# Mutating a minibinder against a DUF4253 domain-containing protein

The target was a DUF4253 domain-containing protein.

Target sequence: MSIEDLYDFECVPLNNEIDIDVLFEKMIEDGKEKEYTPIIVIDEKVGLLRKNIDMITKEYGSLENYREYCLTKYNEIDVNQFFDFRKSEISELLKELIDLEDDFYDYKHFRPIMNIDIFHEYNKVYIAKIPTIKPYEVFAYIPIGGFNDCPRDEEHIAIAKYWYEKHGIFPIAIGCDTVQYSVKNLTKDGKKFDDLCIELVFYCEDIIIQGYETLKALKDVLKRSTIVLFWWD

Starting binder: RRRYMYYVMSAEEAVEKILSRFLKKMAELSANLIELIEKLDEVSDSDDDESDDIKKQIAVVLLHMAAVFEEFIKKLEKVIENSQ

Folding the sequences together gives this model.
Amino acid sequence: MSIEDLYDFECVPLNNEIDIDVLFEKMIEDGKEKEYTPIIVIDEKVGLLRKNIDMITKEYGSLENYREYCLTKYNEIDVNQFFDFRKSEISELLKELIDLEDDFYDYKHFRPIMNIDIFHEYNKVYIAKIPTIKPYEVFAYIPIGGFNDCPRDEEHIAIAKYWYEKHGIFPIAIGCDTVQYSVKNLTKDGKKFDDLCIELVFYCEDIIIQGYETLKALKDVLKRSTIVLFWWD
Amino acid sequence: RRRYMYYVMSAEEAVEKILSRFLKKMAELSANLIELIEKLDEVSDSDDDESDDIKKQIAVVLLHMAAVFEEFIKKLEKVIENSQ
């Protein structure tokens, strides 16, 4: 059973002949007119998205019930309190990596991200047409959160709303344990940018620990990129 | 705040994922460390400032390796704890 058969909204399946980045940009414009938000869904071979939907359906009765729960609950999330809690939990080693001011790495080893990553050619990829004009609400429709250090879905919505309003960034792709944001519209200097980069670490510590290694490297890569990738395990 | 990780993924699947990512990152850091050690050996006769910069880079790589190892242990402990 394909994952799109589990959703109550339209999904456009993709094949190897389609330039996903070009199609997605066209659908952003189409969605403004037709009042939907496109989001890329990456269905990995292991089927974790389907397994998560099965668990949600058992607990909440339906995906629609869970969606309503998330769309109601995210209004109760204090994003600053979320980041403060995450800050209080970071290890001493991570604090040292964040606080490094000297740049003695060749950050050109970290390639900028300019295209949507589907990770493997054998992954099934769809563009979902989410029936909302609020791009941050997509996490209520494509649930992935609440495992390990991954924020709950209502926290994803609240954070995405906060970032959308403050920085003009928004989610563009959702996998079973990954999220990709567009940062094309981001102003990439000044205090707001510096604060955002810290918030990215509190959202996803592995962007440093498993990824860019230092806050300075994260900033340098983000300045050259149009996309940022997050993952949790 | 946790949610049913074991229901979505078996403990064995979780361990395989955690281990795979750990091994990949440690291999990257190990390769970087080896490269820096080779550079340090090449430059020690000519420039104390360059030698000091390379030593600082080695210290940062070692700090990163420690952070990766700490995270790996924490993730494994969490999987073990949550499976029994």

All structures and outcomes here are computed predictions, and none was measured in the lab.

## 1. V61F and V68I

Both mutations were in the binder's second helix, where Val61 had no steady target contact and Val68 rested against the target's Ile209. Predicted binding was diminished, so the starting design remained the baseline.

Phe61 found no lasting partner, and Ile68 still met Ile209. The binder shifted, bringing its Asp53 against the target's Phe104, while its Lys25 lost a salt bridge to Glu213 and a hydrogen bond to the Gly211 backbone. Those losses may explain the result, but neither mutation could be blamed individually.

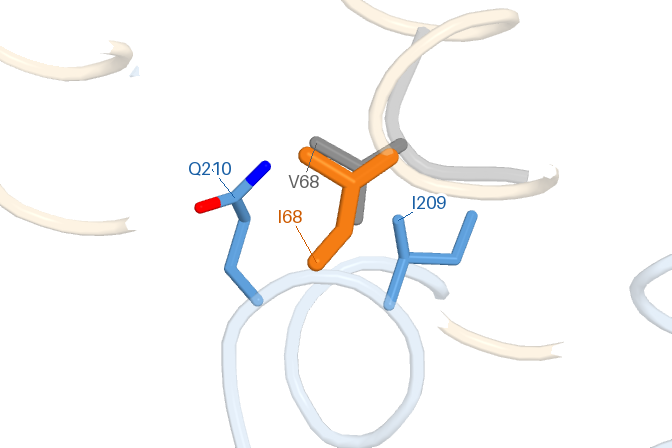
V68I beside the target's Ile209 and Gln210, with the old side chain gray, the new one orange and target residues blue. Throughout, dashed lines are the polar contacts of just the one model drawn; the text counts only contacts that most of the models share.

## 2. V8Y

Val8, in the binder's N-terminal loop, touched the target's Met55. Following V8Y, the binder was predicted to hold on about as strongly as before, and the baseline stayed.

Tyr8 kept Met55 and also reached Leu48, Lys51 and Asn52. The target helix evidently had room for a ring, but the wider contact brought no clear benefit.

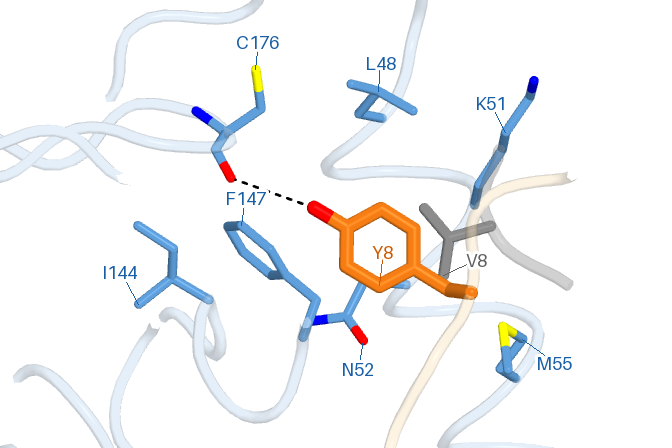
V8Y with the target's Leu48, Lys51, Asn52 and Met55.

## 3. K25H and E70P

Lys25, in the binder's first helix, lay against the target's Gln210, formed a salt bridge with Glu213 and hydrogen-bonded to the Gly211 backbone. Glu70, in the second helix, hydrogen-bonded to the target's Ser91 and touched Leu93. Predicted binding went sharply down, and both mutations were dropped.

The binder could no longer be placed reliably, so there were no new contacts to read. Proline disrupts helices and histidine lacks lysine's reach, so either could have been responsible.

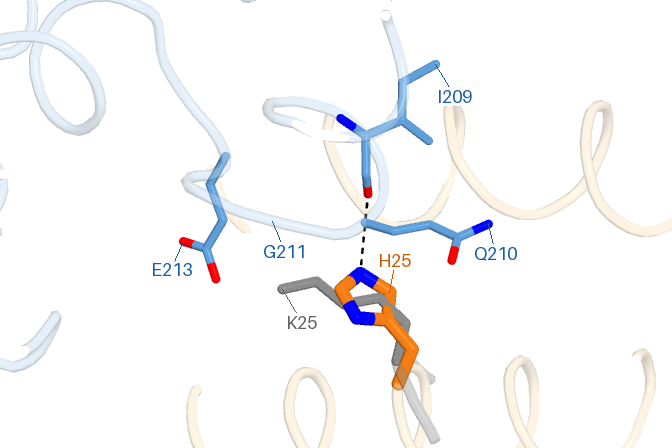
K25H with the target's Gln210, Gly211 and Glu213.

## 4. Q57V

Gln57, in the binder's second helix, leaned on the target's Phe104. The modelled outcome was a loss in binding, and the glutamine stayed.

Val57 touched both Phe104 and Tyr107, while the binder's distant Met9 lost Leu48. The local contacts did not explain the decline, though valine's weaker preference for helices may have contributed.

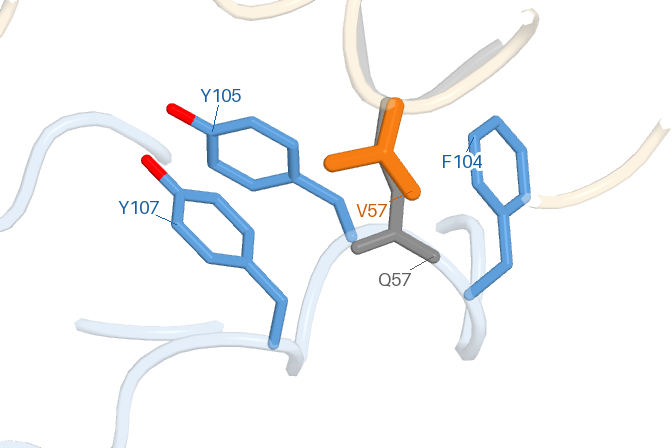
Q57V beside the target's Phe104, Tyr105 and Tyr107.

## 5. E13Q

Glu13, in the binder's first helix, formed a salt bridge with the target's Lys51. Binding was predicted to be weakened by E13Q, which was discarded.

Gln13 had no steady partner, although the binder's Val8 picked up Lys51. Glutamine is about the size of glutamate but neutral, so the missing charge was the likely cause.

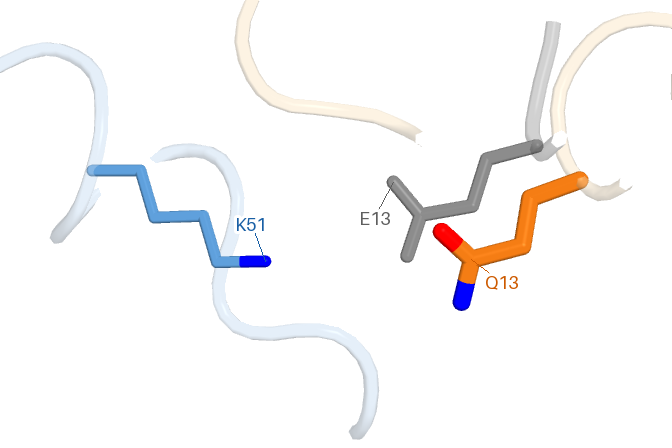
E13Q and the target's Lys51.

## 6. K25H

This mutant changed only the binder's Lys25, the partner of the target's Gln210, Gly211 and Glu213. Following the mutation, predicted binding was far weaker, and the baseline was unchanged.

Again there was no trustworthy bound arrangement, so K25H could do that damage without the proline of mutant 3. Short and mostly uncharged, histidine probably could not serve both the Glu213 carboxylate and the Gly211 backbone.

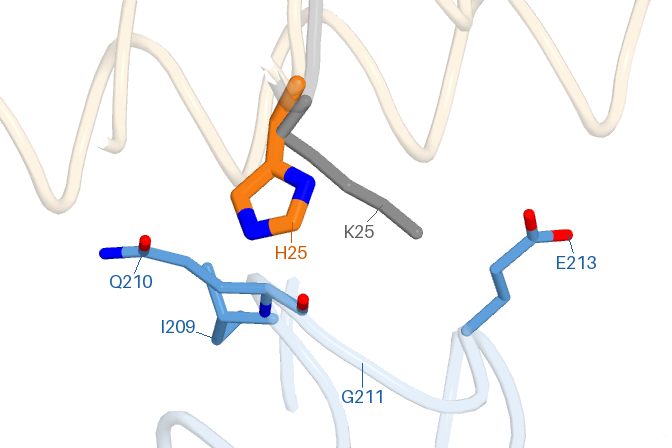
K25H near the target's Ile209, Gln210, Gly211 and Glu213.

## 7. L63E

Leu63, in the binder's second helix, sat against the target's Leu93, Glu96 and Leu97. Computed binding fell steeply with L63E, so the leucine was retained.

The mutant had no dependable position on the target. A carboxylate here would probably give up water to sit among leucines while also being repelled by Glu96.

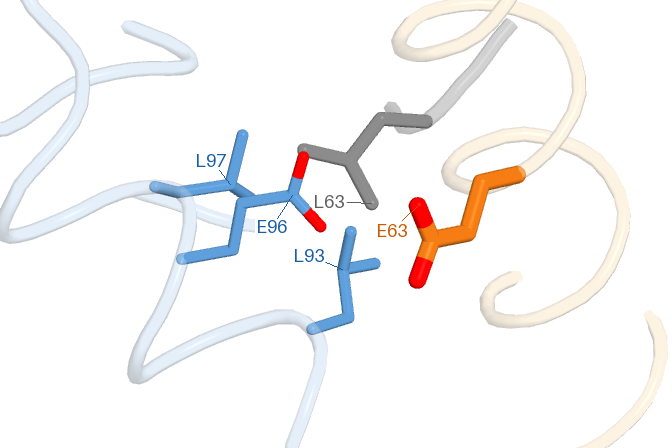
L63E with the target's Leu93, Glu96 and Leu97.

## 8. V68L

The binder's Val68, which touched the target's Ile209, was mutated alone this time. The predicted outcome was an improvement in binding, and V68L entered the baseline.

Leu68 had the same partner, and elsewhere the binder's Val8 gained Lys51. Leucine reaches farther than valine and suits a helix better than either valine or isoleucine, so a snugger fit or a steadier helix was plausible.

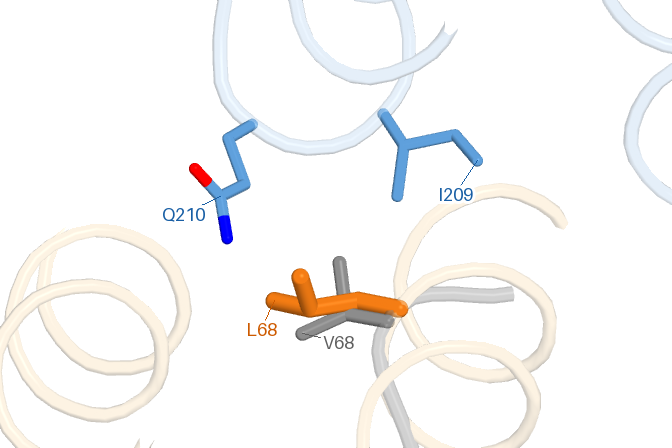
V68L beside the target's Ile209 and Gln210.

## 9. M5L and K25R

In the new baseline, the binder's loop residue Met5 touched the target's Gly146, Phe147 and Asn148. Lys25 still engaged Gln210, Gly211 and Glu213, close to the like-charged Lys108. Predicted binding was greatly diminished by the pair, and neither was kept.

Leu5 made no steady contact. Arg25 touched Gln210 and hydrogen-bonded to its backbone, but missed Gly211 and Glu213. The binder's Glu28 also lost its salt bridge with Lys108, and Gln57 lost Tyr107. Positive charge alone apparently did not preserve lysine's interactions, although M5L may have shared the blame.

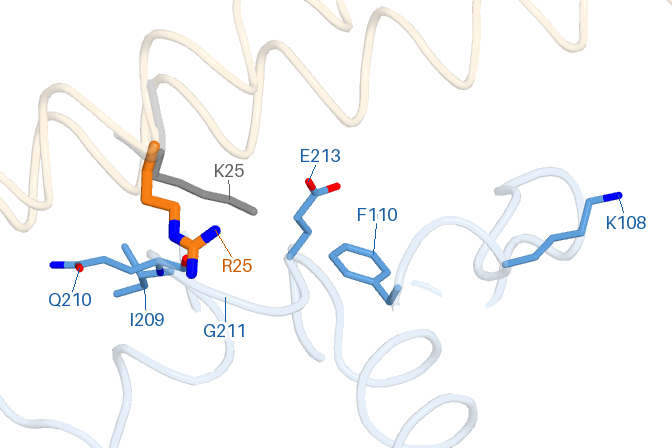
K25R with the target's Lys108, Gln210, Gly211 and Glu213.

## 10. E71S

Glu71, in the binder's second helix, touched the target's Ile209 and sat near the negatively charged Asp206. Following E71S, the binder was expected to bind more strongly, and this mutant became the baseline.

Ser71 still touched Ile209, so relief of charge repulsion was the likely reason. The gain came despite lost binder contacts elsewhere: Met5 with Asn148, Val8 with Asn52, and Glu13 with Lys51. That last salt bridge was therefore not indispensable.

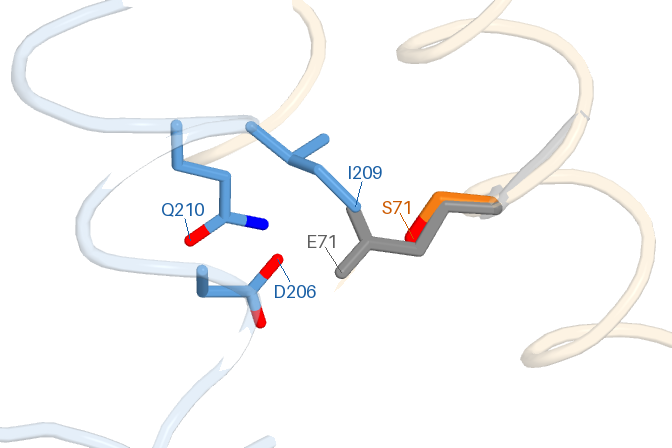
E71S with the target's Asp206, Ile209 and Gln210.

## 11. V8Y and H64V

The binder's Val8 now touched the target's Lys51 and Met55. His64, in the second helix, contacted the target's Leu97, Ile209 and Glu213, and hydrogen-bonded to the Ile209 backbone. Predicted binding went up, and both mutations joined V68L and E71S in the baseline.

Tyr8 lay against Leu48, Lys51, Asn52 and Phe147 and hydrogen-bonded to the Cys176 backbone. Val64 kept Leu97 and Glu213 but gave up Ile209, and the binder's Glu13 regained its bridge to Lys51. A small nonpolar residue may have suited the space beside Leu97. V8Y had been neutral earlier, but in a different background, so this mutant could not settle the credit.

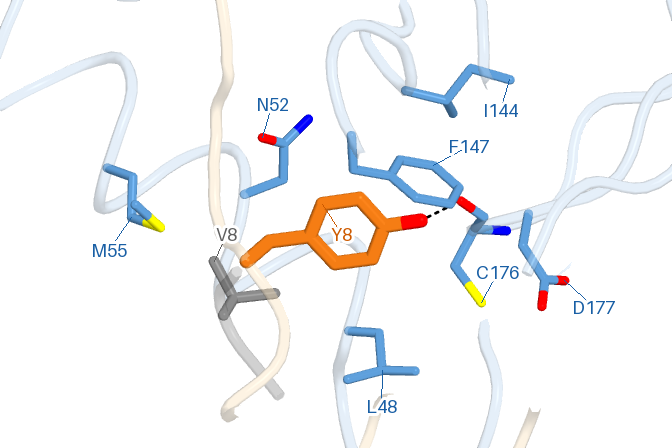
V8Y with the target's Leu48, Asn52, Phe147 and Cys176.

## 12. K56W and K78S

Along the binder's second helix, Lys56 touched the target's Phe104 and Lys78 formed a salt bridge with Asp149. The modelled outcome was essentially no change in binding, so neither mutation was adopted.

Trp56 contacted Leu100 and Asp102, hydrogen-bonding to the latter, while Ser78 only grazed Asn148. Elsewhere, the binder's Lys17 gained Asp233 and Val61 gained Tyr105, while Glu28 lost Lys108 and Leu36 lost Tyr107. Gains and losses may have cancelled, or both positions may simply have been tolerant.

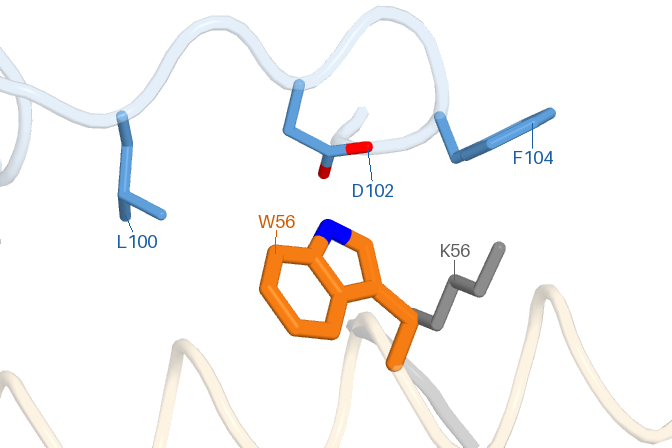
K56W with the target's Leu100, Asp102 and Phe104.

## 13. Y6W and A66W

The binder's loop residue Tyr6 rested against the target's Tyr60 and Tyr66, hydrogen-bonding to Tyr60. The binder's Ala66, in the second helix, just brushed the target's Leu93. Predicted binding was about the same with both tryptophans, and the baseline stood.

Trp6 left the tyrosines for Asn148, and Trp66 made fuller contact with Leu93. The binder's Glu28 and Leu36 again lost their partners. The extra bulk seemed to trade contacts without a net gain.

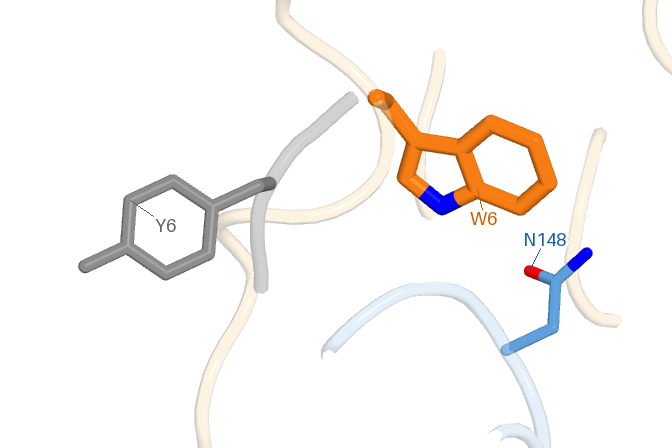
Y6W near the target's Asn148, with the old binder superimposed on the new pose.

## 14. E28K

Glu28, in the binder's first helix, formed a salt bridge with the target's Lys108 but also sat near the like-charged Glu213. Following the charge reversal, the binder was predicted to bind about as strongly as before, and Glu28 stayed.

Lys28 had no steady target contact. The binder's Lys25 was no longer close to Lys108, and Leu36 lost Tyr107. Removing an attraction along with nearby repulsions may have evened out.

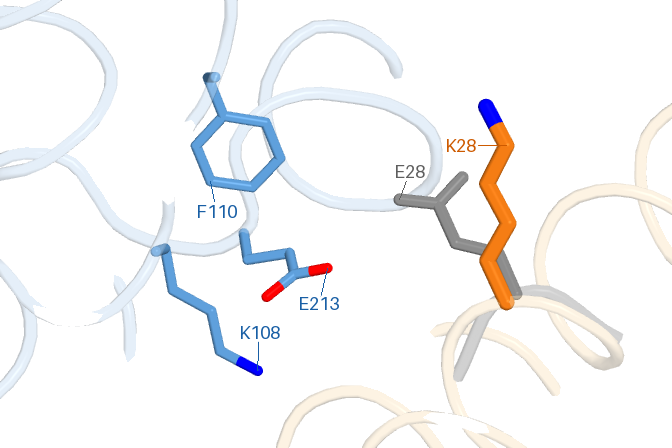
E28K with the target's Lys108, Phe110 and Glu213.

## 15. Y8T

The binder's Tyr8 contacted the target's Leu48, Lys51, Asn52 and Phe147, plus the Cys176 backbone. Computed binding moved neither clearly up nor down with Y8T, so the tyrosine remained.

Thr8 touched only Lys51 and Met55, much as valine had, and the binder's Met9 lost Leu48. The ring thus looked dispensable, which suggested that H64V drove the gain in mutant 11, although it was never tried alone.

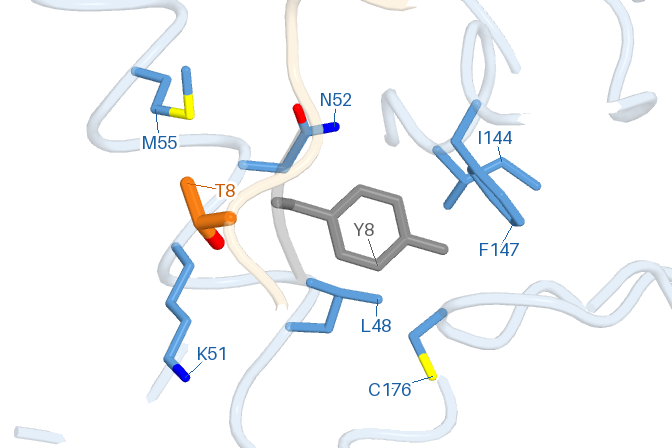
Y8T with the target's Leu48, Lys51, Met55 and Phe147.

## The final design and what the target wants

The best design was mutant 11, carrying V8Y, H64V, V68L and E71S. Its predicted binding was far better than the starting design's, and its interface was modelled with confidence.

Final binder: RRRYMYYYMSAEEAVEKILSRFLKKMAELSANLIELIEKLDEVSDSDDDESDDIKKQIAVVLLVMAALFESFIKKLEKVIENSQ

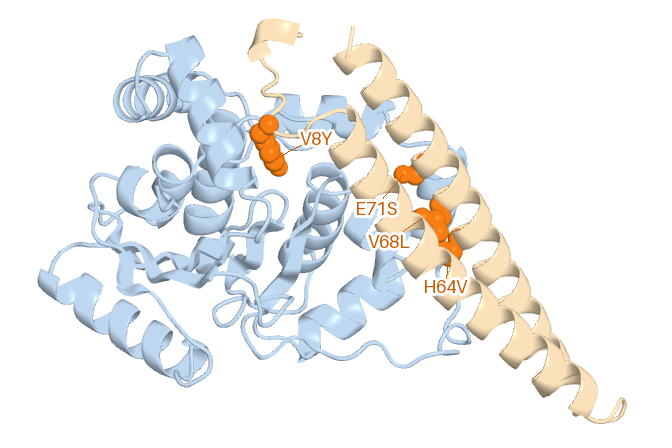
The final complex, with the target pale blue, the binder pale orange and the side chains that differ from the start shown as orange spheres.

The predictions favored nonpolar side chains along the binder's second helix: leucine at 63 against the target's Leu97, leucine at 68 against Ile209, and probably valine at 64. At binder position 71, near the target's Asp206, they preferred a small neutral serine to an acid.

In the first helix, they favored lysine at 25, reaching the target's Glu213 and Gly211 backbone, and glutamate at 13, facing Lys51. The binder's Lys17, Arg21 and Lys75 also paired with the target's acidic Asp177, Asp206 and Asp233, but were never mutated. Positions 8 and 28 were forgiving, as 6, 56, 66 and 78 appeared to be in paired mutations.

The changes to avoid, by these predictions, were histidine at 25 and glutamate at 63, followed by glutamine at 13 and valine at 57. Arginine at 25 was also suspect, though it was only tried alongside another mutation.